Antibody Fv variants against a phage tail assembly protein

This site on a phage tail assembly protein poses a mixed chemical problem: its helices expose hydrophobic side chains among charged ones, and the neighbouring loop ends in an acidic tail. A binder has to cover nonpolar surface without stranding charges away from water. All structures and binding effects here are computed, not measured.

Target sequence: MANEVSGAAGATSTSRVFELERPFEYRGARYHSLTAREPKVRDLREFLKNVDRDSIAAMEKVLSNLTEVDEKIIAEMSIPDFAVMKKWFEGFLKPMISDSED

Starting Fv: VH: EVQLVQSGAEVKKPGSSVKVSCKASHGIFSLIILSWVRQAPGQGLEWMGVIVKLKDTTNYAQKFQGRVTITADESTSTAYMELSSLRSEDTAVYYCARNLFGSRDGGIQYWGQGTLVTVSS VL: NFMLTQPHSVSESPGKTVTISCTRSSGSIGRRYVQWYQQRPGSAPTTVIYEDNKRSSGVPDRFSGSIDSSSNSASLTISGLKTEDEADYYCQSAGRKPHELVFGGGTKLTVL

Numbering is sequential along each chain. Binder residues are labelled heavy or light, and the parent is the best design so far.

1. The variant with glutamine in place of heavy Leu54 is predicted to bind less well. In the parent, this CDR-H2 leucine lies against target Leu93, Lys94 and Ile97. The variant cannot be placed reliably, but a polar amide probably suits that largely nonpolar patch poorly. Leucine stays.

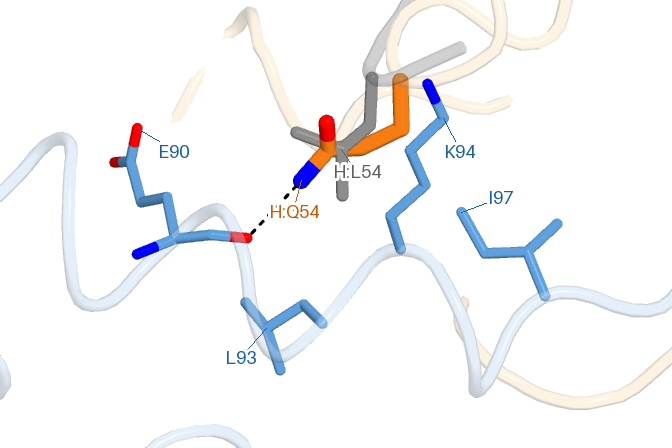
Glutamine (orange) in place of heavy Leu54 (gray), with target Glu90, Leu93, Lys94 and Ile97 (blue). Dashes in these pictures mark polar contacts in a single prediction; some don't hold up in repeat predictions, and the text doesn't count them.

2. The predicted effect of arginine in place of both heavy Ser30 and heavy Leu100 is favorable. In CDR-H1, the serine's hydrogen bond to target Glu90 becomes a salt bridge. Heavy position 100, in CDR-H3, has no lasting contact before or after, and heavy Val2 loses touch with target Asp52. The charge pair is a plausible cause, though neither mutation is tested alone. This variant becomes the parent.

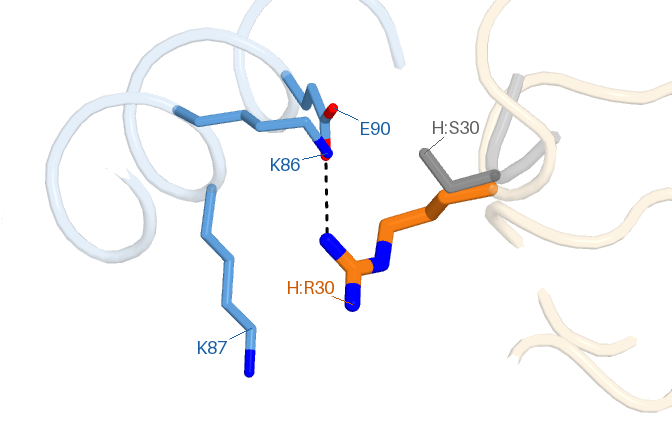
Arginine in place of heavy Ser30, with target Lys86, Lys87 and Glu90.

3. For aspartate in place of heavy Val52 and isoleucine in place of heavy Arg98, the computed verdict is strongly destabilizing for binding. The valine touches target Ile97, and the CDR-H3 arginine forms a salt bridge with target Asp52. No dependable structure emerges; either a charge beside the target's isoleucine or the lost ion pair could be responsible. The parent stands.

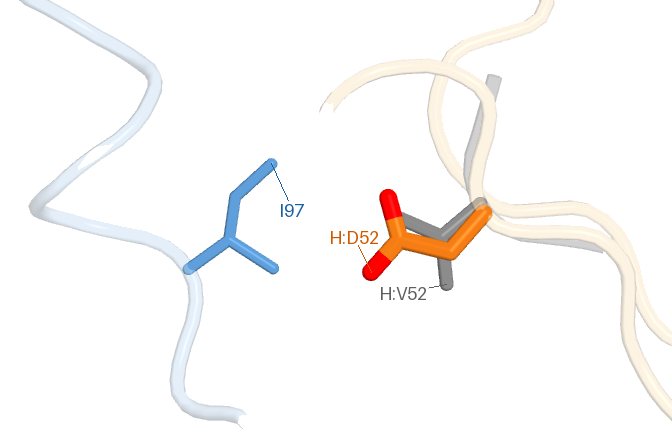
Aspartate in place of heavy Val52, overlaid on the parent's pose, with target Ile97.

4. If tryptophan goes in place of heavy Arg30 and valine in place of heavy Leu54, binding is expected to weaken greatly. The new contacts are uncertain, but tryptophan cannot form the salt bridge to target Glu90, and the shorter valine may not span target Leu93, Lys94 and Ile97. Neither is kept.

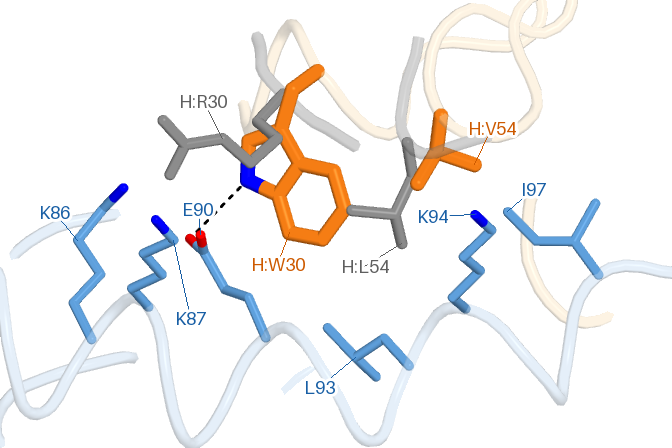
Valine in place of heavy Leu54 and tryptophan in place of heavy Arg30, with target Glu90, Leu93, Lys94 and Ile97.

5. With methionine in place of heavy Ile28, the Fv is predicted to bind about as before. This CDR-H1 side chain keeps target Phe47 and Val51 and trades Ser55 for Glu90, while heavy Val2 and Tyr110 gain contacts with target Asp52. Either hydrophobic side chain seems to serve, and isoleucine stays.

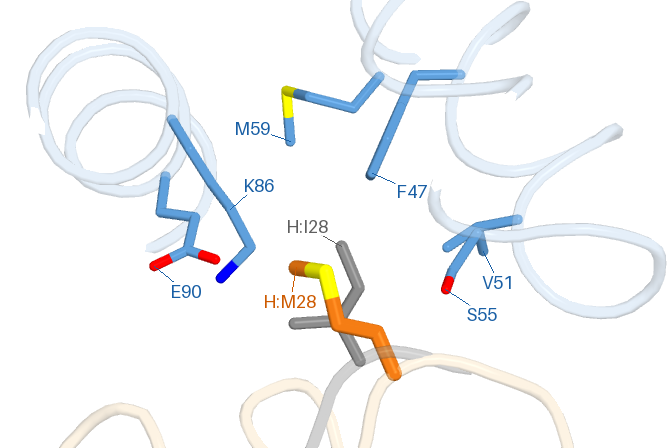
Methionine in place of heavy Ile28, with target Phe47, Val51, Ser55 and Glu90.

6. The variant with histidine in place of heavy Arg104 and lysine in place of light Pro98 is impaired in modelled binding. The CDR-H3 arginine rests against target Ser98 and hydrogen-bonds to the Ser100 backbone; the CDR-L3 proline meets target Asp99. Either mutation might loosen the hold on the tail, though the geometry is unresolved. Both are dropped.

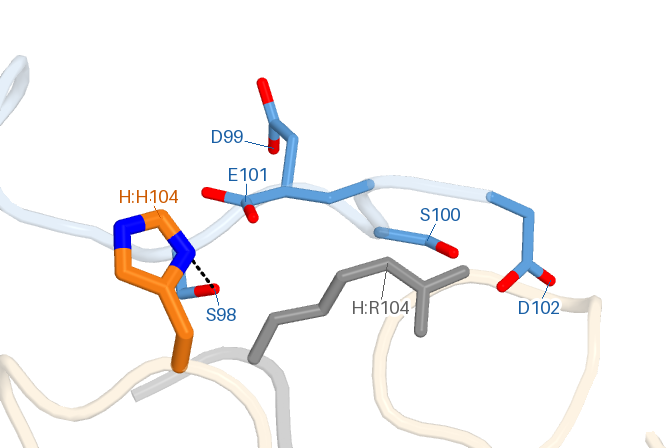
Histidine in place of heavy Arg104, with target Ser98 through Asp102.

7. The predicted effect of tyrosine in place of heavy Arg98, glycine in place of heavy Phe101 and serine in place of heavy Gly102 is severely detrimental. The parent's arginine pairs with target Asp52, its phenylalanine covers Leu48, Leu93 and Ile97, and its glycine grazes Met96. Losing the ring and the charge is probably costly, but there is no trustworthy complex and the mutations cannot be separated. The parent stands.

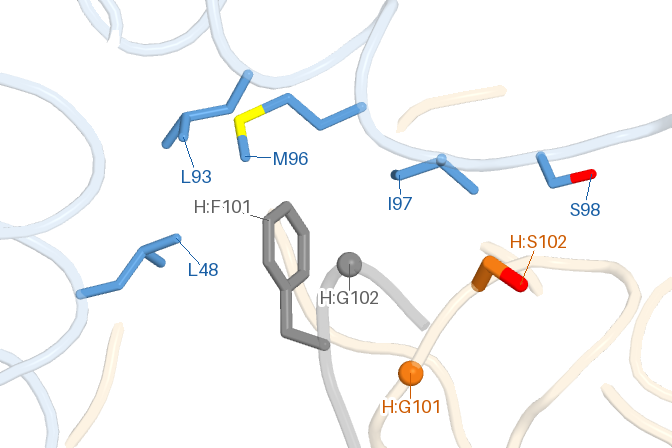
Glycine in place of heavy Phe101 and serine in place of heavy Gly102, overlaid on the parent's pose, with target Leu48, Leu93, Met96 and Ile97.

8. If proline is introduced in place of heavy Arg104, binding is expected to weaken sharply. The variant's placement is uncertain. Proline cannot donate the arginine's hydrogen bond to the target Ser100 backbone, brings no positive charge to the acidic tail, and may distort CDR-H3. Arginine stays.

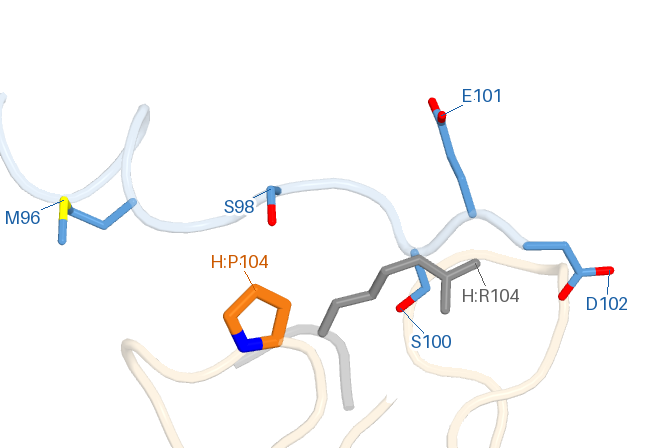
Proline in place of heavy Arg104, with target Ser98, Ser100 and Asp102.

9. With lysine in place of heavy Arg30, valine in place of heavy Lys55 and histidine in place of heavy Tyr110, the Fv is predicted to bind far more loosely. In the parent, heavy Lys55 lies along target Lys94 and Ile97, hydrogen-bonds to the Ile97 backbone and pairs with Asp99. Its loss is the likeliest cause, since heavy position 30 stays positive and the tyrosine only brushes target Asp52, but no reliable structure confirms this. None is kept.

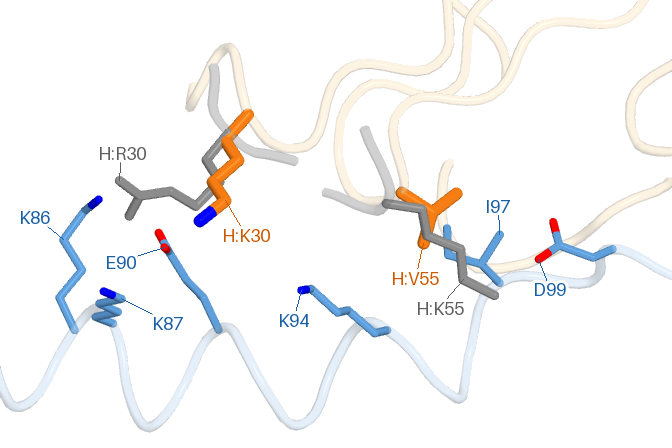
Valine in place of heavy Lys55 and lysine in place of heavy Arg30, with target Glu90, Lys94, Ile97 and Asp99.

10. The variant with proline in place of heavy Gly102 is greatly improved in predicted binding. Where glycine hardly reaches target Met96, the proline ring sits against both Met96 and Ile97. It probably buries more nonpolar surface and may also stiffen CDR-H3 in a useful shape. This variant becomes the parent.

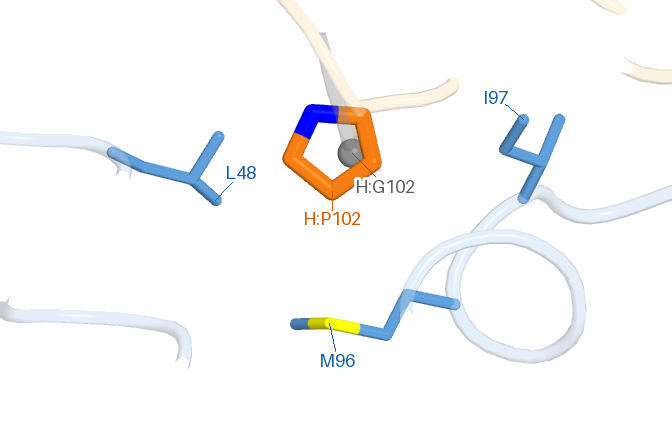
Proline in place of heavy Gly102, with target Leu48, Met96 and Ile97.

11. The computed effect of glycine in place of heavy Lys55 is strongly detrimental. The complex is poorly defined, but glycine has neither the hydrocarbon stem that contacts target Lys94 and Ile97 nor the amine that pairs with Asp99. This CDR-H2 lysine seems well suited to the boundary between nonpolar patch and acidic tail, and it stays.

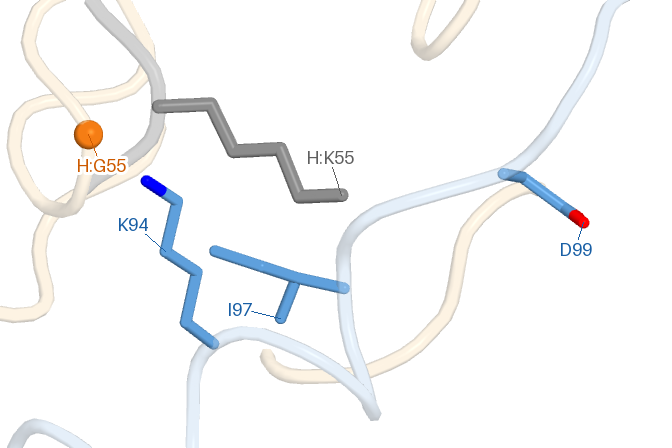
Glycine in place of heavy Lys55, with target Lys94, Ile97 and Asp99.

12. For threonine in place of heavy Ile28, phenylalanine in place of heavy Leu31 and tyrosine in place of light His99, the predicted verdict is strongly destabilizing for binding. Threonine loses target Phe47 and only skims Val51 and Ser55. Phenylalanine keeps target Phe47 and Leu93 while exchanging Glu90 for Val51, and tyrosine settles against Ile97. Heavy Lys55 and Arg104 both lose hydrogen bonds to the target backbone, suggesting a wider shift that no single mutation can be blamed for. The parent stands.

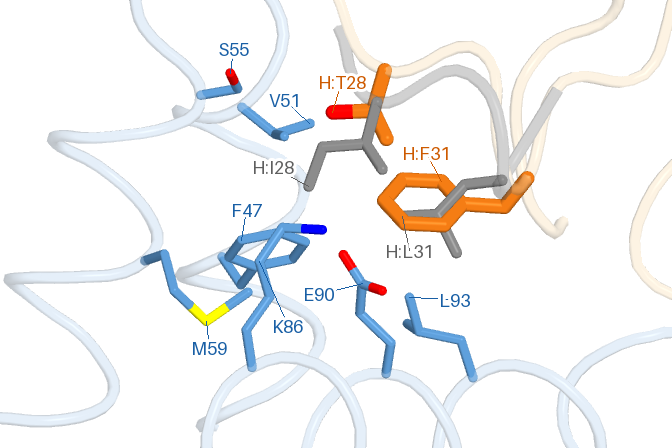
Phenylalanine in place of heavy Leu31 and threonine in place of heavy Ile28, with target Phe47, Val51, Ser55 and Leu93.

13. If glutamine goes in place of heavy Arg98, binding is expected to weaken. The salt bridge to target Asp52 disappears, and the shorter, neutral side chain finds no persistent contact instead, which probably explains the decline. Arginine stays.

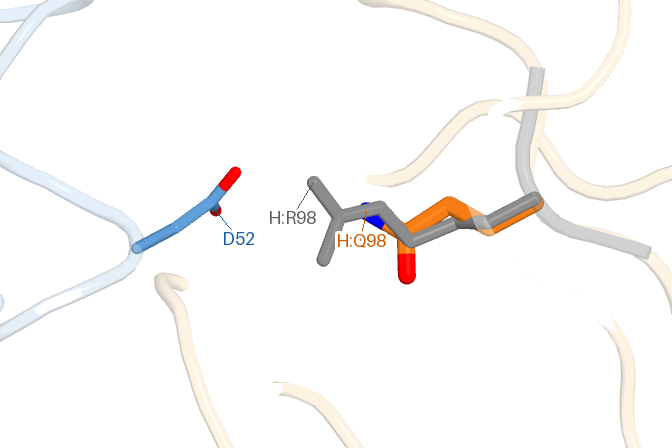
Glutamine in place of heavy Arg98, with target Asp52.

14. With lysine in place of light Pro98, now on its own, the Fv is predicted to bind much more loosely. Lysine keeps the proline's contact with target Asp99, adds a salt bridge to it and reaches Glu101, so the contacts do not explain the result. Proline may be holding CDR-L3 in shape, and it is retained.

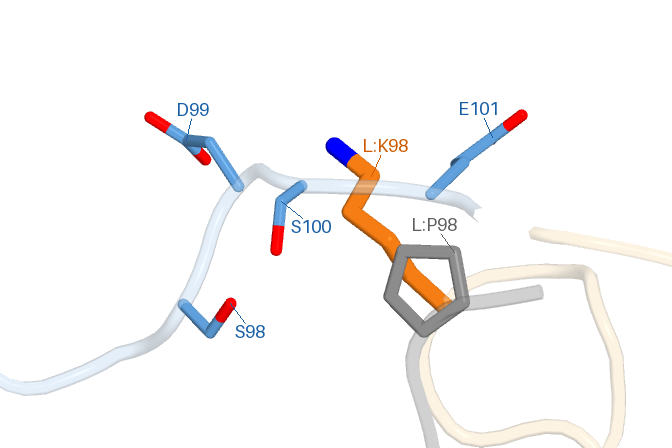
Lysine in place of light Pro98, with target Ser98 through Glu101.

15. The variant with glutamate in place of heavy Arg30, leucine in place of heavy Ile32 and alanine in place of heavy Gln109 is improved in modelled binding. The salt bridge from heavy position 30 moves from target Glu90 to Lys86, although Glu90 remains close enough to repel. Heavy position 32 has no regular contact either way, and alanine sits against target Asp52, which glutamine only grazes. Heavy Ile28 leaves target Phe47 and Val51 for Ile56 and Met59, and its backbone gains a hydrogen bond to Ser55. Heavy Arg98 loses its salt bridge. A reseated CDR-H1 may outweigh the costs, but no mutation is isolated. This variant becomes the parent.

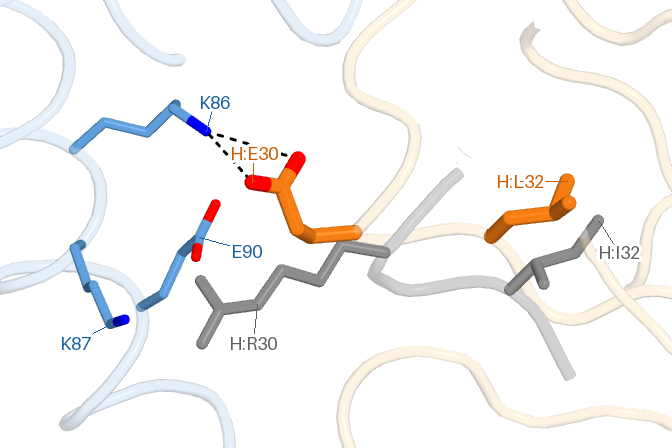
Glutamate in place of heavy Arg30 and leucine in place of heavy Ile32, with target Lys86, Lys87 and Glu90.

16. The predicted effect of phenylalanine in place of heavy Leu54, asparagine in place of heavy Lys55 and tyrosine in place of heavy Phe101 is severely detrimental. In the parent, these residues converge on target Ile97, and the lysine also pairs with Asp99. Without a dependable structure, crowding, lost charge and a buried hydroxyl all remain possible causes. None is kept.

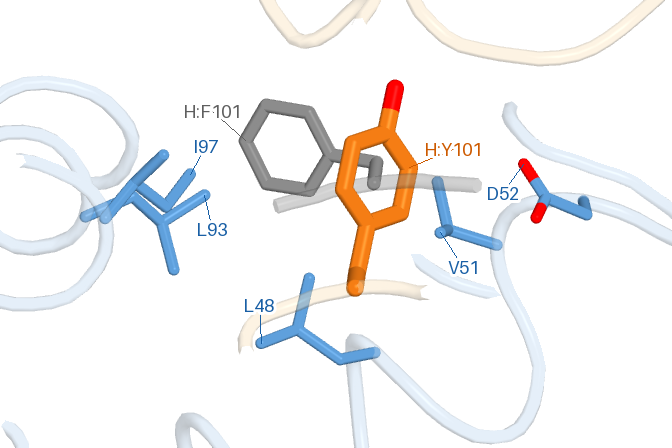
Tyrosine in place of heavy Phe101, with target Leu48, Val51, Leu93 and Ile97.

The best design overall is variant 15, predicted to bind far better than the start. It carries heavy Glu30, Leu32, Arg100, Pro102 and Ala109, with the light chain unchanged.

Final Fv: VH: EVQLVQSGAEVKKPGSSVKVSCKASHGIFELLILSWVRQAPGQGLEWMGVIVKLKDTTNYAQKFQGRVTITADESTSTAYMELSSLRSEDTAVYYCARNRFPSRDGGIAYWGQGTLVTVSS VL: NFMLTQPHSVSESPGKTVTISCTRSSGSIGRRYVQWYQQRPGSAPTTVIYEDNKRSSGVPDRFSGSIDSSSNSASLTISGLKTEDEADYYCQSAGRKPHELVFGGGTKLTVL

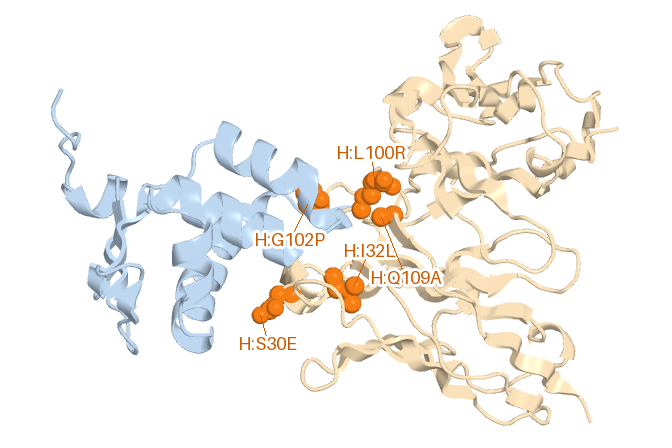
The final complex, with the target pale blue, the binder pale orange and side chains that differ from the start as orange spheres.

The predictions favor a nonpolar core over target Phe47, Leu48, Leu93, Met96 and Ile97: aliphatic side chains at heavy 31, 52 and 54, phenylalanine at heavy 101 and proline at heavy 102. Nearby, heavy 28 accepts isoleucine or methionine. At the edges they favor long, positive side chains, with heavy Lys55 and Arg104 facing the acidic tail and heavy Arg98 beside target Asp52. Light Arg31, Arg32 and Arg96 also pair with the tail, though they are untested. Heavy 30 can pair with either target Lys86 or Glu90, and both charges appear in improved variants.

The predictions disfavor a polar residue at heavy 54, shorter neutral residues at heavy 55, 98 or 104, and lysine in place of light Pro98, despite its added salt bridge. Proline has to be judged by position: it is favored at heavy 102 and light 98, and strongly disfavored at heavy 104.